Side-chain swaps in a minibinder against mycobactin phenyloxazoline synthetase

Target, the Streptomycetaceae enzyme or possibly one domain of it: MTPNPVGPSATATGPDAPSTTTGTAGTAAEAGAIGAAGNLDPDGLRRTVAEVLGIDPERLGEDDNLVAAGVDSVKVMTISAHLRRHRVRVSFARMIEEPTLLAWWRLVEEGRAAS

Starting binder, 93 residues: STMEEIKRVLQKFLPLLIKAVPSYKDEKEVKKQVDRFMDFLVKDEEKARKQIAADPEKVSRADKLQVMLFNSMGAKGLKKYLKKEAKKAKRAL

Backbone model:
């Protein structure tokens, strides 16, 4: 039994992506269409939070402590802005009191019903 | 017991702010992050305060505590406190 030889080498092409366009791009995270365009449902919230944390959504359980998983004030502000784009206001203090997907989804449901 | 609730809320804010600070080595960036966080908190508190004025029986306890925090420290007092704590965290780097 002989191992197959590897095919021809991959040739790296020089990228010429000069980024001379420098508006006020301080936080160039404009690619943050953080599930915002999708439906706001429990799975959509999970995917949004996982994206903010930079982890695989399959690794994020509904009872996991999100602060222990790496959520900080900047991440809470980002998630809160996402929810407000879906016309749902959830208080920061309540999010911090119980930092889990399950609890945050309940806050979303309350925010929708109070409209 | 109200003072204990305010302390609890403050202690939750402080660790989150401190976790965010170490990624910023420049004092300007630390100040910018505290200013951004304060802008977020002020807007969140304004909505809670308006909801209390409209129907206090329908406002959550957590939102009432946030308003109490602002009444106790003031937005300027809270901002000064958070900047002081953020500077202490930056100096530890």
């Amino acid at each position: 039994m002989t191992p197959n030889p590897v095919g021809p080498s991959a040739t790296a092409t020089g990228p010429d992506a000069p980024s001379t366009t420098t508006g006020t791009a301080g936080t160039a995270a404009e690619a943050g269409a953080i599930g915002a365009a999708g439906n706001l449902d429990p799975d959509g919230l999970r995917r949004t939070v996982a994206e903010v944390l930079g982890i695989d959504p399959e690794r994020l359980g509904e009872d996991d402590n999100l602060v222990a998983a790496g959520v900080d004030s900047v991440k809470v502000m980002t998630i809160s802005a996402h929810l407000r784009r879906h016309r749902v206001r959830v208080s920061f203090a309540r999010m911090i009191e119980e930092p889990t997907l399950l609890a945050w989804w309940r806050l979303v449901e309350e925010g929708r019903a109070a409209s | 017991s109200t003072m204990e609730e305010i302390k609890r809320v403050l202690q939750k804010f402080l660790p989150l702010l401190i976790k965010a600070v170490p990624s910023y080595k420049d004092e300007k960036e630390v100040k910018k992050q505290v200013d951004r966080f304060m802008d977020f908190l002020v807007k969140d508190e304004e909505k809670a305060r308006k909801q209390i004025a409209a129907d206090p029986e329908k406002v959550s306890r957590a939102d009432k505590l946030q308003v109490m925090l602002f009444n106790s420290m003031g937005a300027k007092g809270l901002k000064k406190y958070l900047k002081k704590e953020a500077k202490k965290a930056k100096r530890a780097l």

The target site spans helices and loops from V67 to E97, mixing nonpolar residues such as M77, F92 and I96 with polar and charged ones. Three binder helices face it. All structures and binding effects here are computed, so experiments might show something different. Swaps are always made in the binder, and each design is compared with the baseline, the best design so far.

1. Would D44->N + A62->Y + D63->Y make the binder better? Result: Probably not; it looks far worse. In the baseline, binder D44 and D63 hydrogen-bond to the target's F92 backbone and S91, respectively, while binder A62 rests against target A93 and R94. The variant cannot be placed reliably, so disrupted bonds and crowding by the tyrosines are only possible causes.

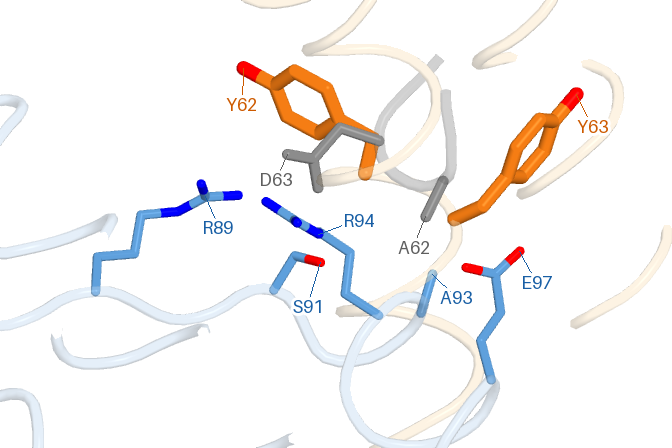
A62->Y and D63->Y overlaid on the baseline pose, with old side chains gray, new ones orange and target residues, including S91, A93 and R94, blue. Only one of the repeated predictions is pictured each time, with dashes for its possible hydrogen bonds; the text goes by what most predictions agree on, which may be fewer bonds.

2. Does D63->Q weaken the interaction between binder and target? Result: Yes, the predicted interaction is much weaker. This lone swap in helix 3 removes the carboxylate that bonds to target S91, and no dependable pose remains. Glutamine can also hydrogen-bond, which suggests that aspartate's shorter reach or negative charge matters near target R89 and R94.

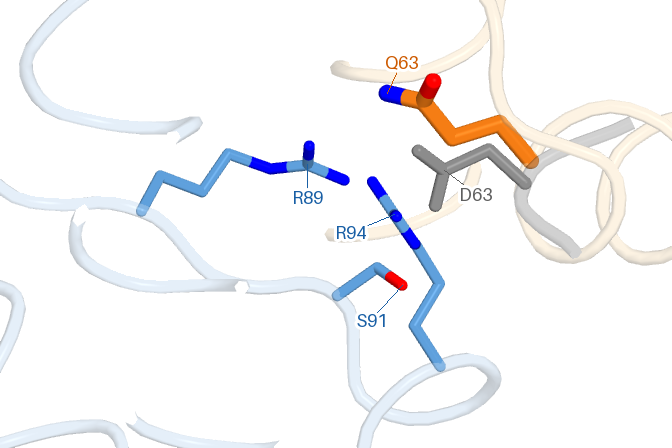
D63->Q on the baseline pose, with target R89, S91 and R94.

3. Would F13->H + L41->E + D63->H be preferred over the baseline? Result: No, the baseline is predicted to bind far better. Binder F13 and L41 both lie against target F92, whose ring probably suits polar neighbors poorly. The aspartate that bonds to target S91 also goes, and the new contacts are uncertain.

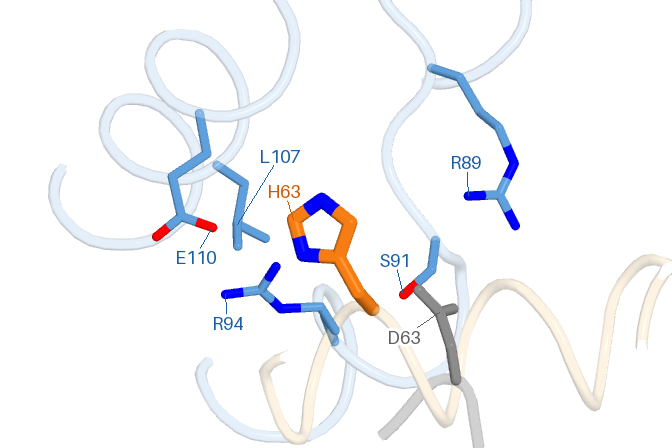
D63->H on the baseline pose, near target R89, S91 and R94.

4. Should L16->K + L17->A + R61->N be considered a gain-of-binding variant? Result: No, predicted binding falls sharply. Binder L16, in helix 1, nestles among target V67, V71, D72, S73, F92 and I96, whereas binder L17 and R61 only graze the target. No clear pose emerges, but burying lysine's charge is a plausible cost.

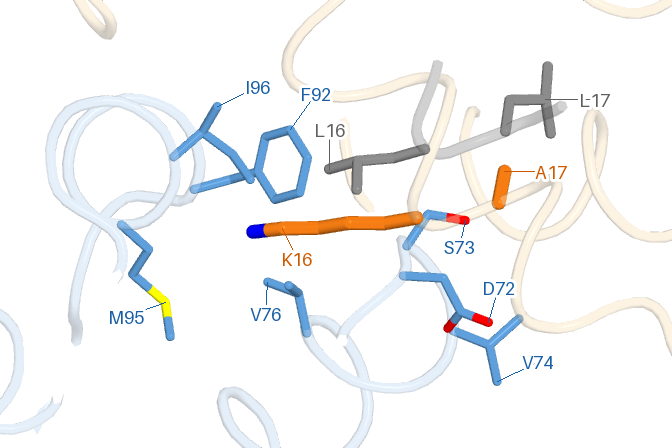
L16->K and L17->A on the baseline pose, near target D72, S73, F92 and I96.

5. Would L41->R + Q51->N + A62->G improve the binder? Result: Probably not; it looks much worse. Arginine brings charge to a position touching target F92, and glycine removes the methyl group beside target A93 and R94, perhaps loosening helix 3. Binder Q51 has no lasting contact. The variant's placement is unresolved.

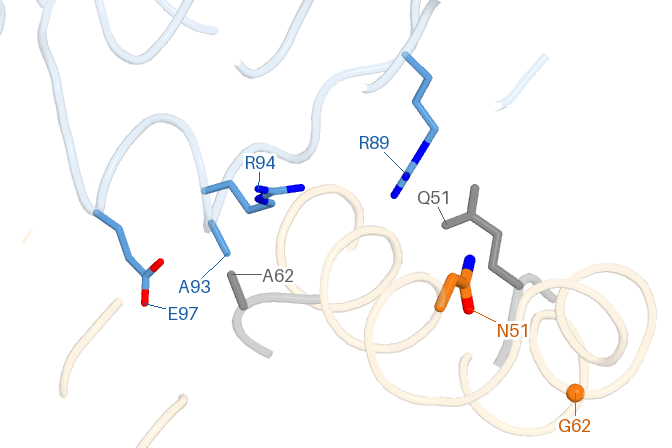
A62->G and Q51->N on the baseline pose, with target R89, A93 and R94.

6. Does K12->I + L16->I + D44->E weaken the interaction? Result: Yes, greatly, in the prediction. Binder K12 normally leans on target I96. The other swaps look mild, yet isoleucine branches differently from the closely surrounded L16, and glutamate may overreach the target's F92 backbone. Without a trustworthy pose, these remain inferences.

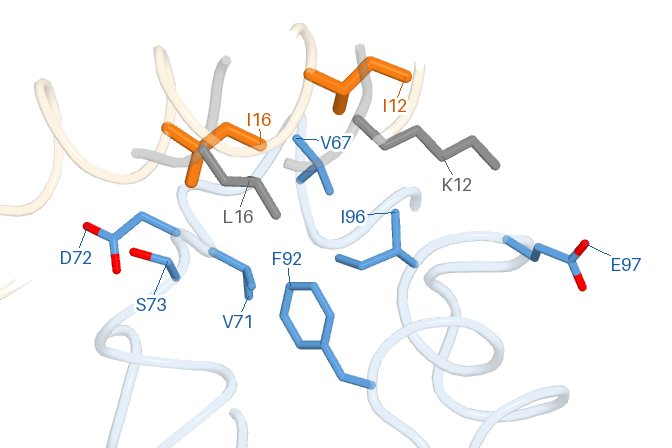
L16->I and K12->I on the baseline pose, near target V67, V71, F92 and I96.

7. Would R36->L + F40->W + S60->W be preferred for engaging the target? Result: No, the baseline is expected to bind much better. Binder F40 fits against target M77, S80 and F92, binder R36 brushes target M77, and the binder's loop residue S60 meets target R94. The tryptophans may be too bulky, though their contacts cannot be established.

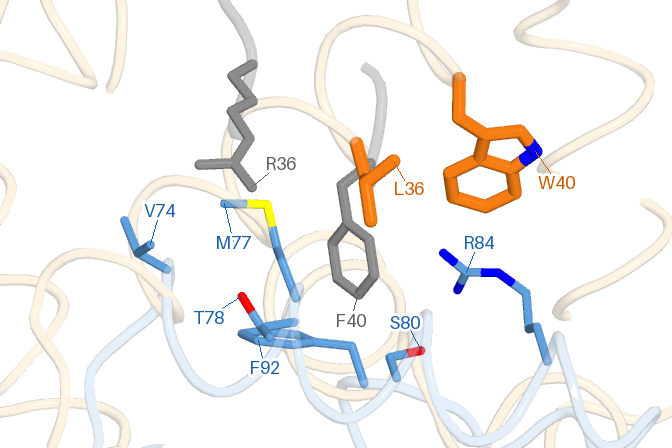
F40->W and R36->L on the baseline pose, near target M77, S80 and F92.

8. Is K19->Y + F37->M + A48->S a gain-of-binding variant? Result: No, it shows a large predicted loss. Binder K19 hydrogen-bonds to the target's V67 backbone, binder F37 covers target S73 and F92, and binder A48 makes no consistent contact. Trading a rigid ring for flexible methionine could loosen the packing, but the modelled complex is too uncertain to tell.

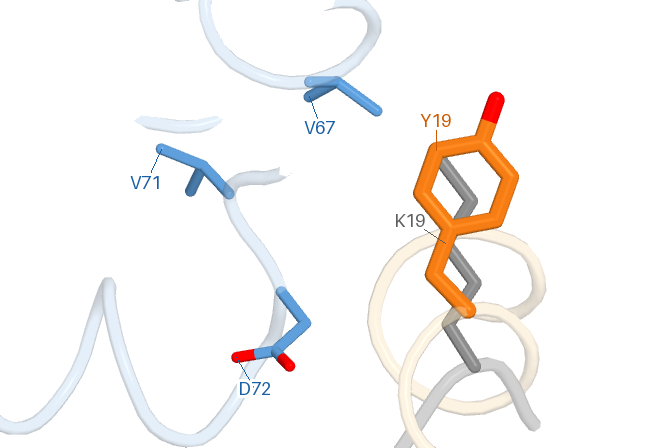
K19->Y with target V67, V71 and D72.

9. Would F13->I + K47->E + N71->M make the binder better? Result: Probably not; it looks far worse. In the baseline, binder F13 touches target F92, binder K47 skims target R89, and binder N71 has no regular target partner. The variant lacks a settled pose, and these contacts do not explain so large a drop.

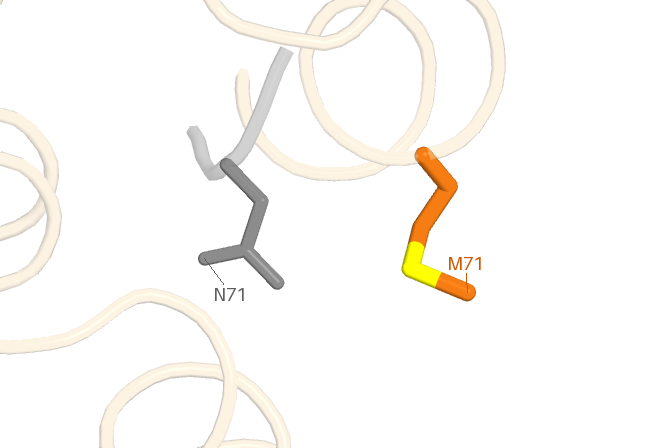
N71->M on the baseline pose, with no target residue close enough to draw.

10. Does K12->W + L17->N + D44->E weaken the interaction? Result: Yes, computed binding is far weaker. Tryptophan adds bulk by target I96, asparagine replaces a light touch on target S73, and glutamate lengthens the side chain serving the target's F92 backbone. No firm pose results. D44->E also appears in design 6, but is never isolated.

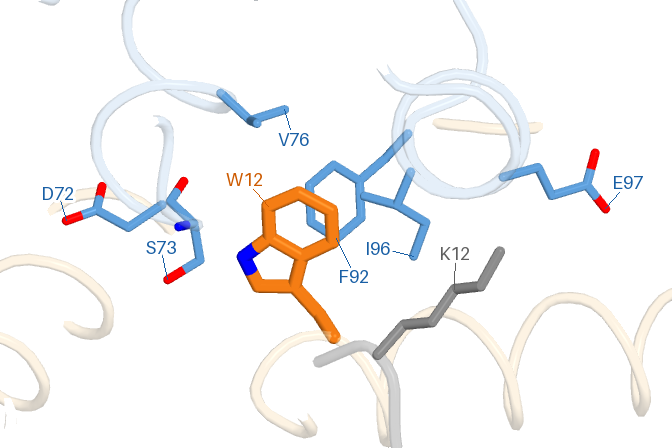
K12->W with target F92, I96 and E97.

11. Would F13->E + R36->K + F40->D be preferred over the baseline? Result: No, the prediction strongly favors the baseline. Two phenylalanines flanking target F92 become acids, while the swap near target M77 keeps its charge. The new arrangement is unclear, but carboxylates would be poor substitutes for this nonpolar packing.

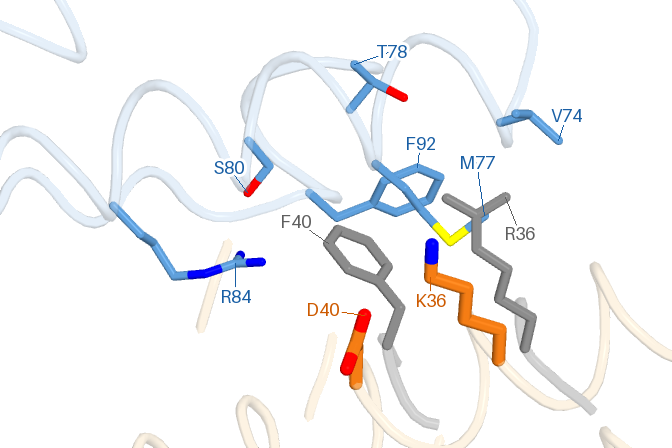
F40->D and R36->K on the baseline pose, near target M77, S80, R84 and F92.

12. Should K12->R + K19->V + F37->L count as a gain of binding? Result: No, modelled binding drops steeply. Valine's side chain cannot make lysine's hydrogen bond to target V67, and leucine offers target S73 and F92 less surface than phenylalanine. With no reliable pose, the arginine near target I96 cannot be excluded as a cause either.

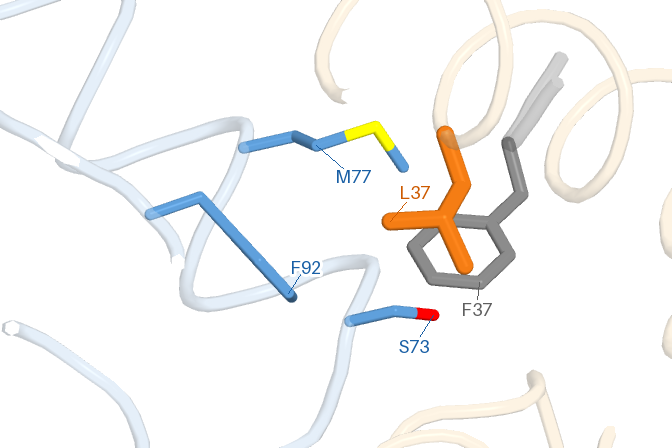
F37->L with target S73, M77 and F92.

13. Would K19->Y + L41->V + A48->M improve the binder? Result: Probably not; it looks much worse. Tyrosine replaces the lysine beside target V67 and D72, valine may fall short of target F92, and methionine enlarges a position with no stable contact. How the variant would sit is unknown.

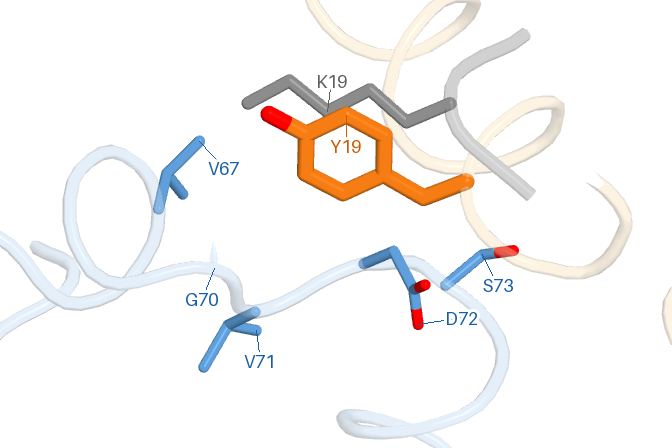
K19->Y on the baseline pose, near target V67, V71 and D72.

14. Does F13->Y + R36->T + Q51->N weaken the interaction? Result: Yes, it is predicted to weaken severely. Of these binder residues, only F13 presses firmly on the target, at F92. An added hydroxyl may be hard to accommodate there, although the pose is doubtful and the other swaps could destabilize helix 2.

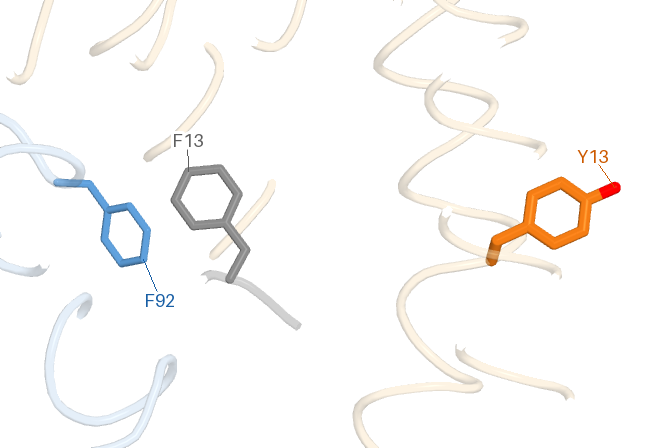
F13->Y on the baseline pose, beside target F92.

15. Would L16->K + K19->F + F37->S be preferred for engaging the target? Result: No, the baseline is modelled to bind far better. Binder L16 and F37 both meet target S73 and F92, and both become polar, while the lysine that bonds to target V67 disappears. No convincing pose is found; lost nonpolar packing is a likely contributor.

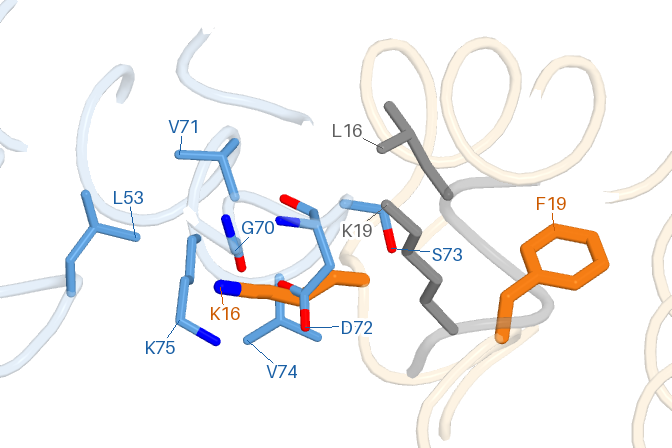
L16->K and K19->F on the baseline pose, near target V71, D72 and S73.

16. Should K19->A + K43->D + Q66->F be considered a gain-of-binding variant? Result: Yes, it shows a large predicted gain and becomes the baseline. Binder K43, in helix 2, has no persistent contact, whereas D43 forms a salt bridge with target R89. Binder F66 keeps glutamine's contact with target A93 but offers a more nonpolar surface, and binder D63 now also rests against target R94. Binder A19 gives up the hydrogen bond to target V67 and only grazes target D72. The charge pairing and the new ring plausibly help, but none of the three swaps can take the credit alone.

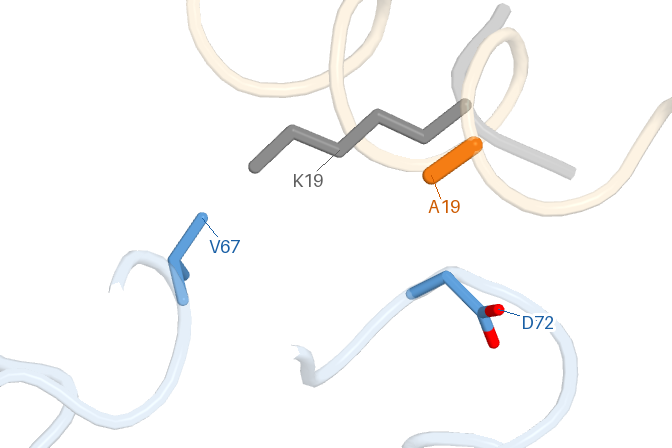
K19->A with target V67 and D72.

17. Would F13->I make the binder better? Result: Probably, yes; predicted binding improves, and the swap is carried forward. In the current baseline, binder F13 touches target F92 and I96, while I13 keeps only F92. Reduced contact does not explain the gain, though a smaller nonpolar side chain may let its neighbors fit better. The same swap appears in design 9, so that loss probably reflects its companion swaps or the earlier background.

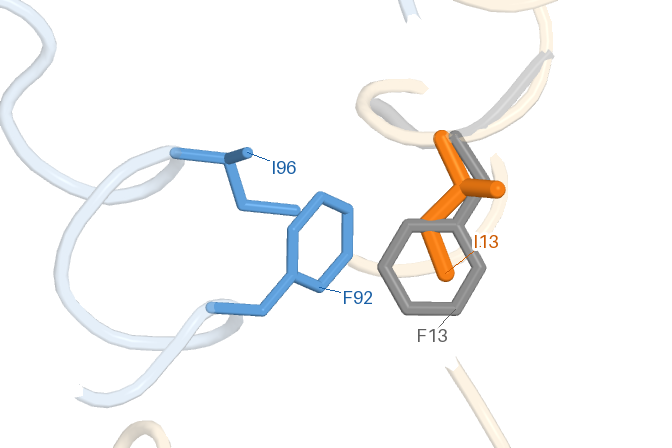
F13->I with target F92 and I96.

18. Does Y24->F weaken the interaction? Result: No, predicted binding is essentially unaffected, and the baseline keeps Y24. Either ring at this binder loop position lies against target V74, suggesting that the hydroxyl contributes little.

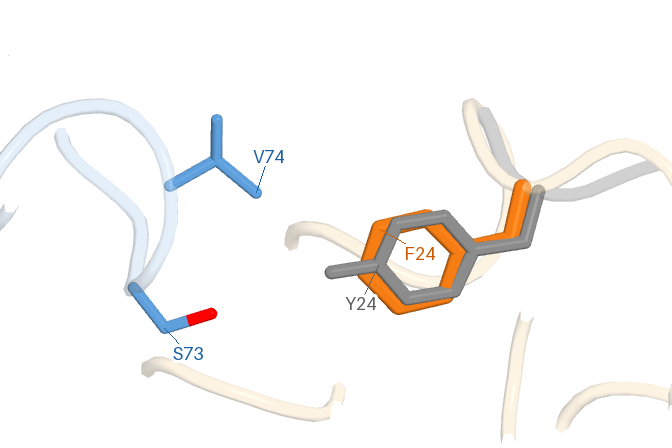
Y24->F with target S73 and V74.

The best design is design 17, which carries F13->I + K19->A + K43->D + Q66->F. It has a confidently modelled interface and is predicted to bind far better than the start.

Final binder: STMEEIKRVLQKILPLLIAAVPSYKDEKEVKKQVDRFMDFLVDDEEKARKQIAADPEKVSRADKLFVMLFNSMGAKGLKKYLKKEAKKAKRAL

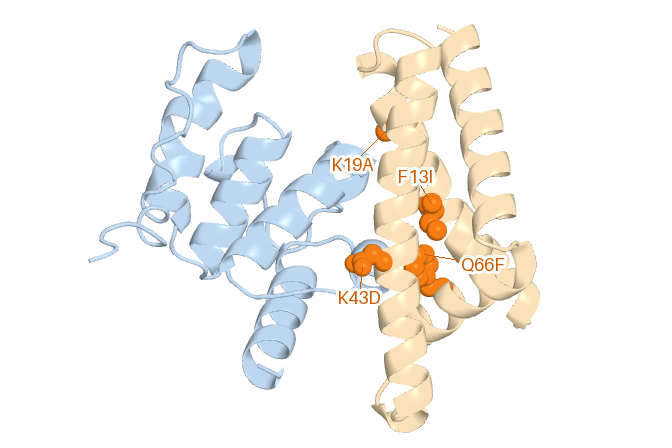
The whole final complex, with the target pale blue, the binder pale orange and side chains that differ from the start as orange spheres.

The predictions favor a binder that surrounds target F92 with nonpolar side chains, here I13, L16, F37, F40, L41 and F66. Binder L16 also reaches target V67 and V71 through S73, while binder F37 and F40 cover target M77. Bigger is not always better: isoleucine outranks phenylalanine at binder position 13 when swapped alone.

Around that core, the predictions favor aspartates. In the final complex, binder D43 pairs with target R84 and R89, binder D44 bonds to the target's F92 backbone, and binder D63 bonds to target S91. Only D63 is tested alone, and glutamine is a far poorer fit. Binder position 24 accepts tyrosine or phenylalanine, and position 19 can be alanine, at least alongside D43 and F66.

The predictions disfavor designs that put charged or polar residues into the nonpolar core, or large rings at binder positions 60, 62 and 63. These cautions come from combined swaps, so they apply more firmly to the combinations than to any single position.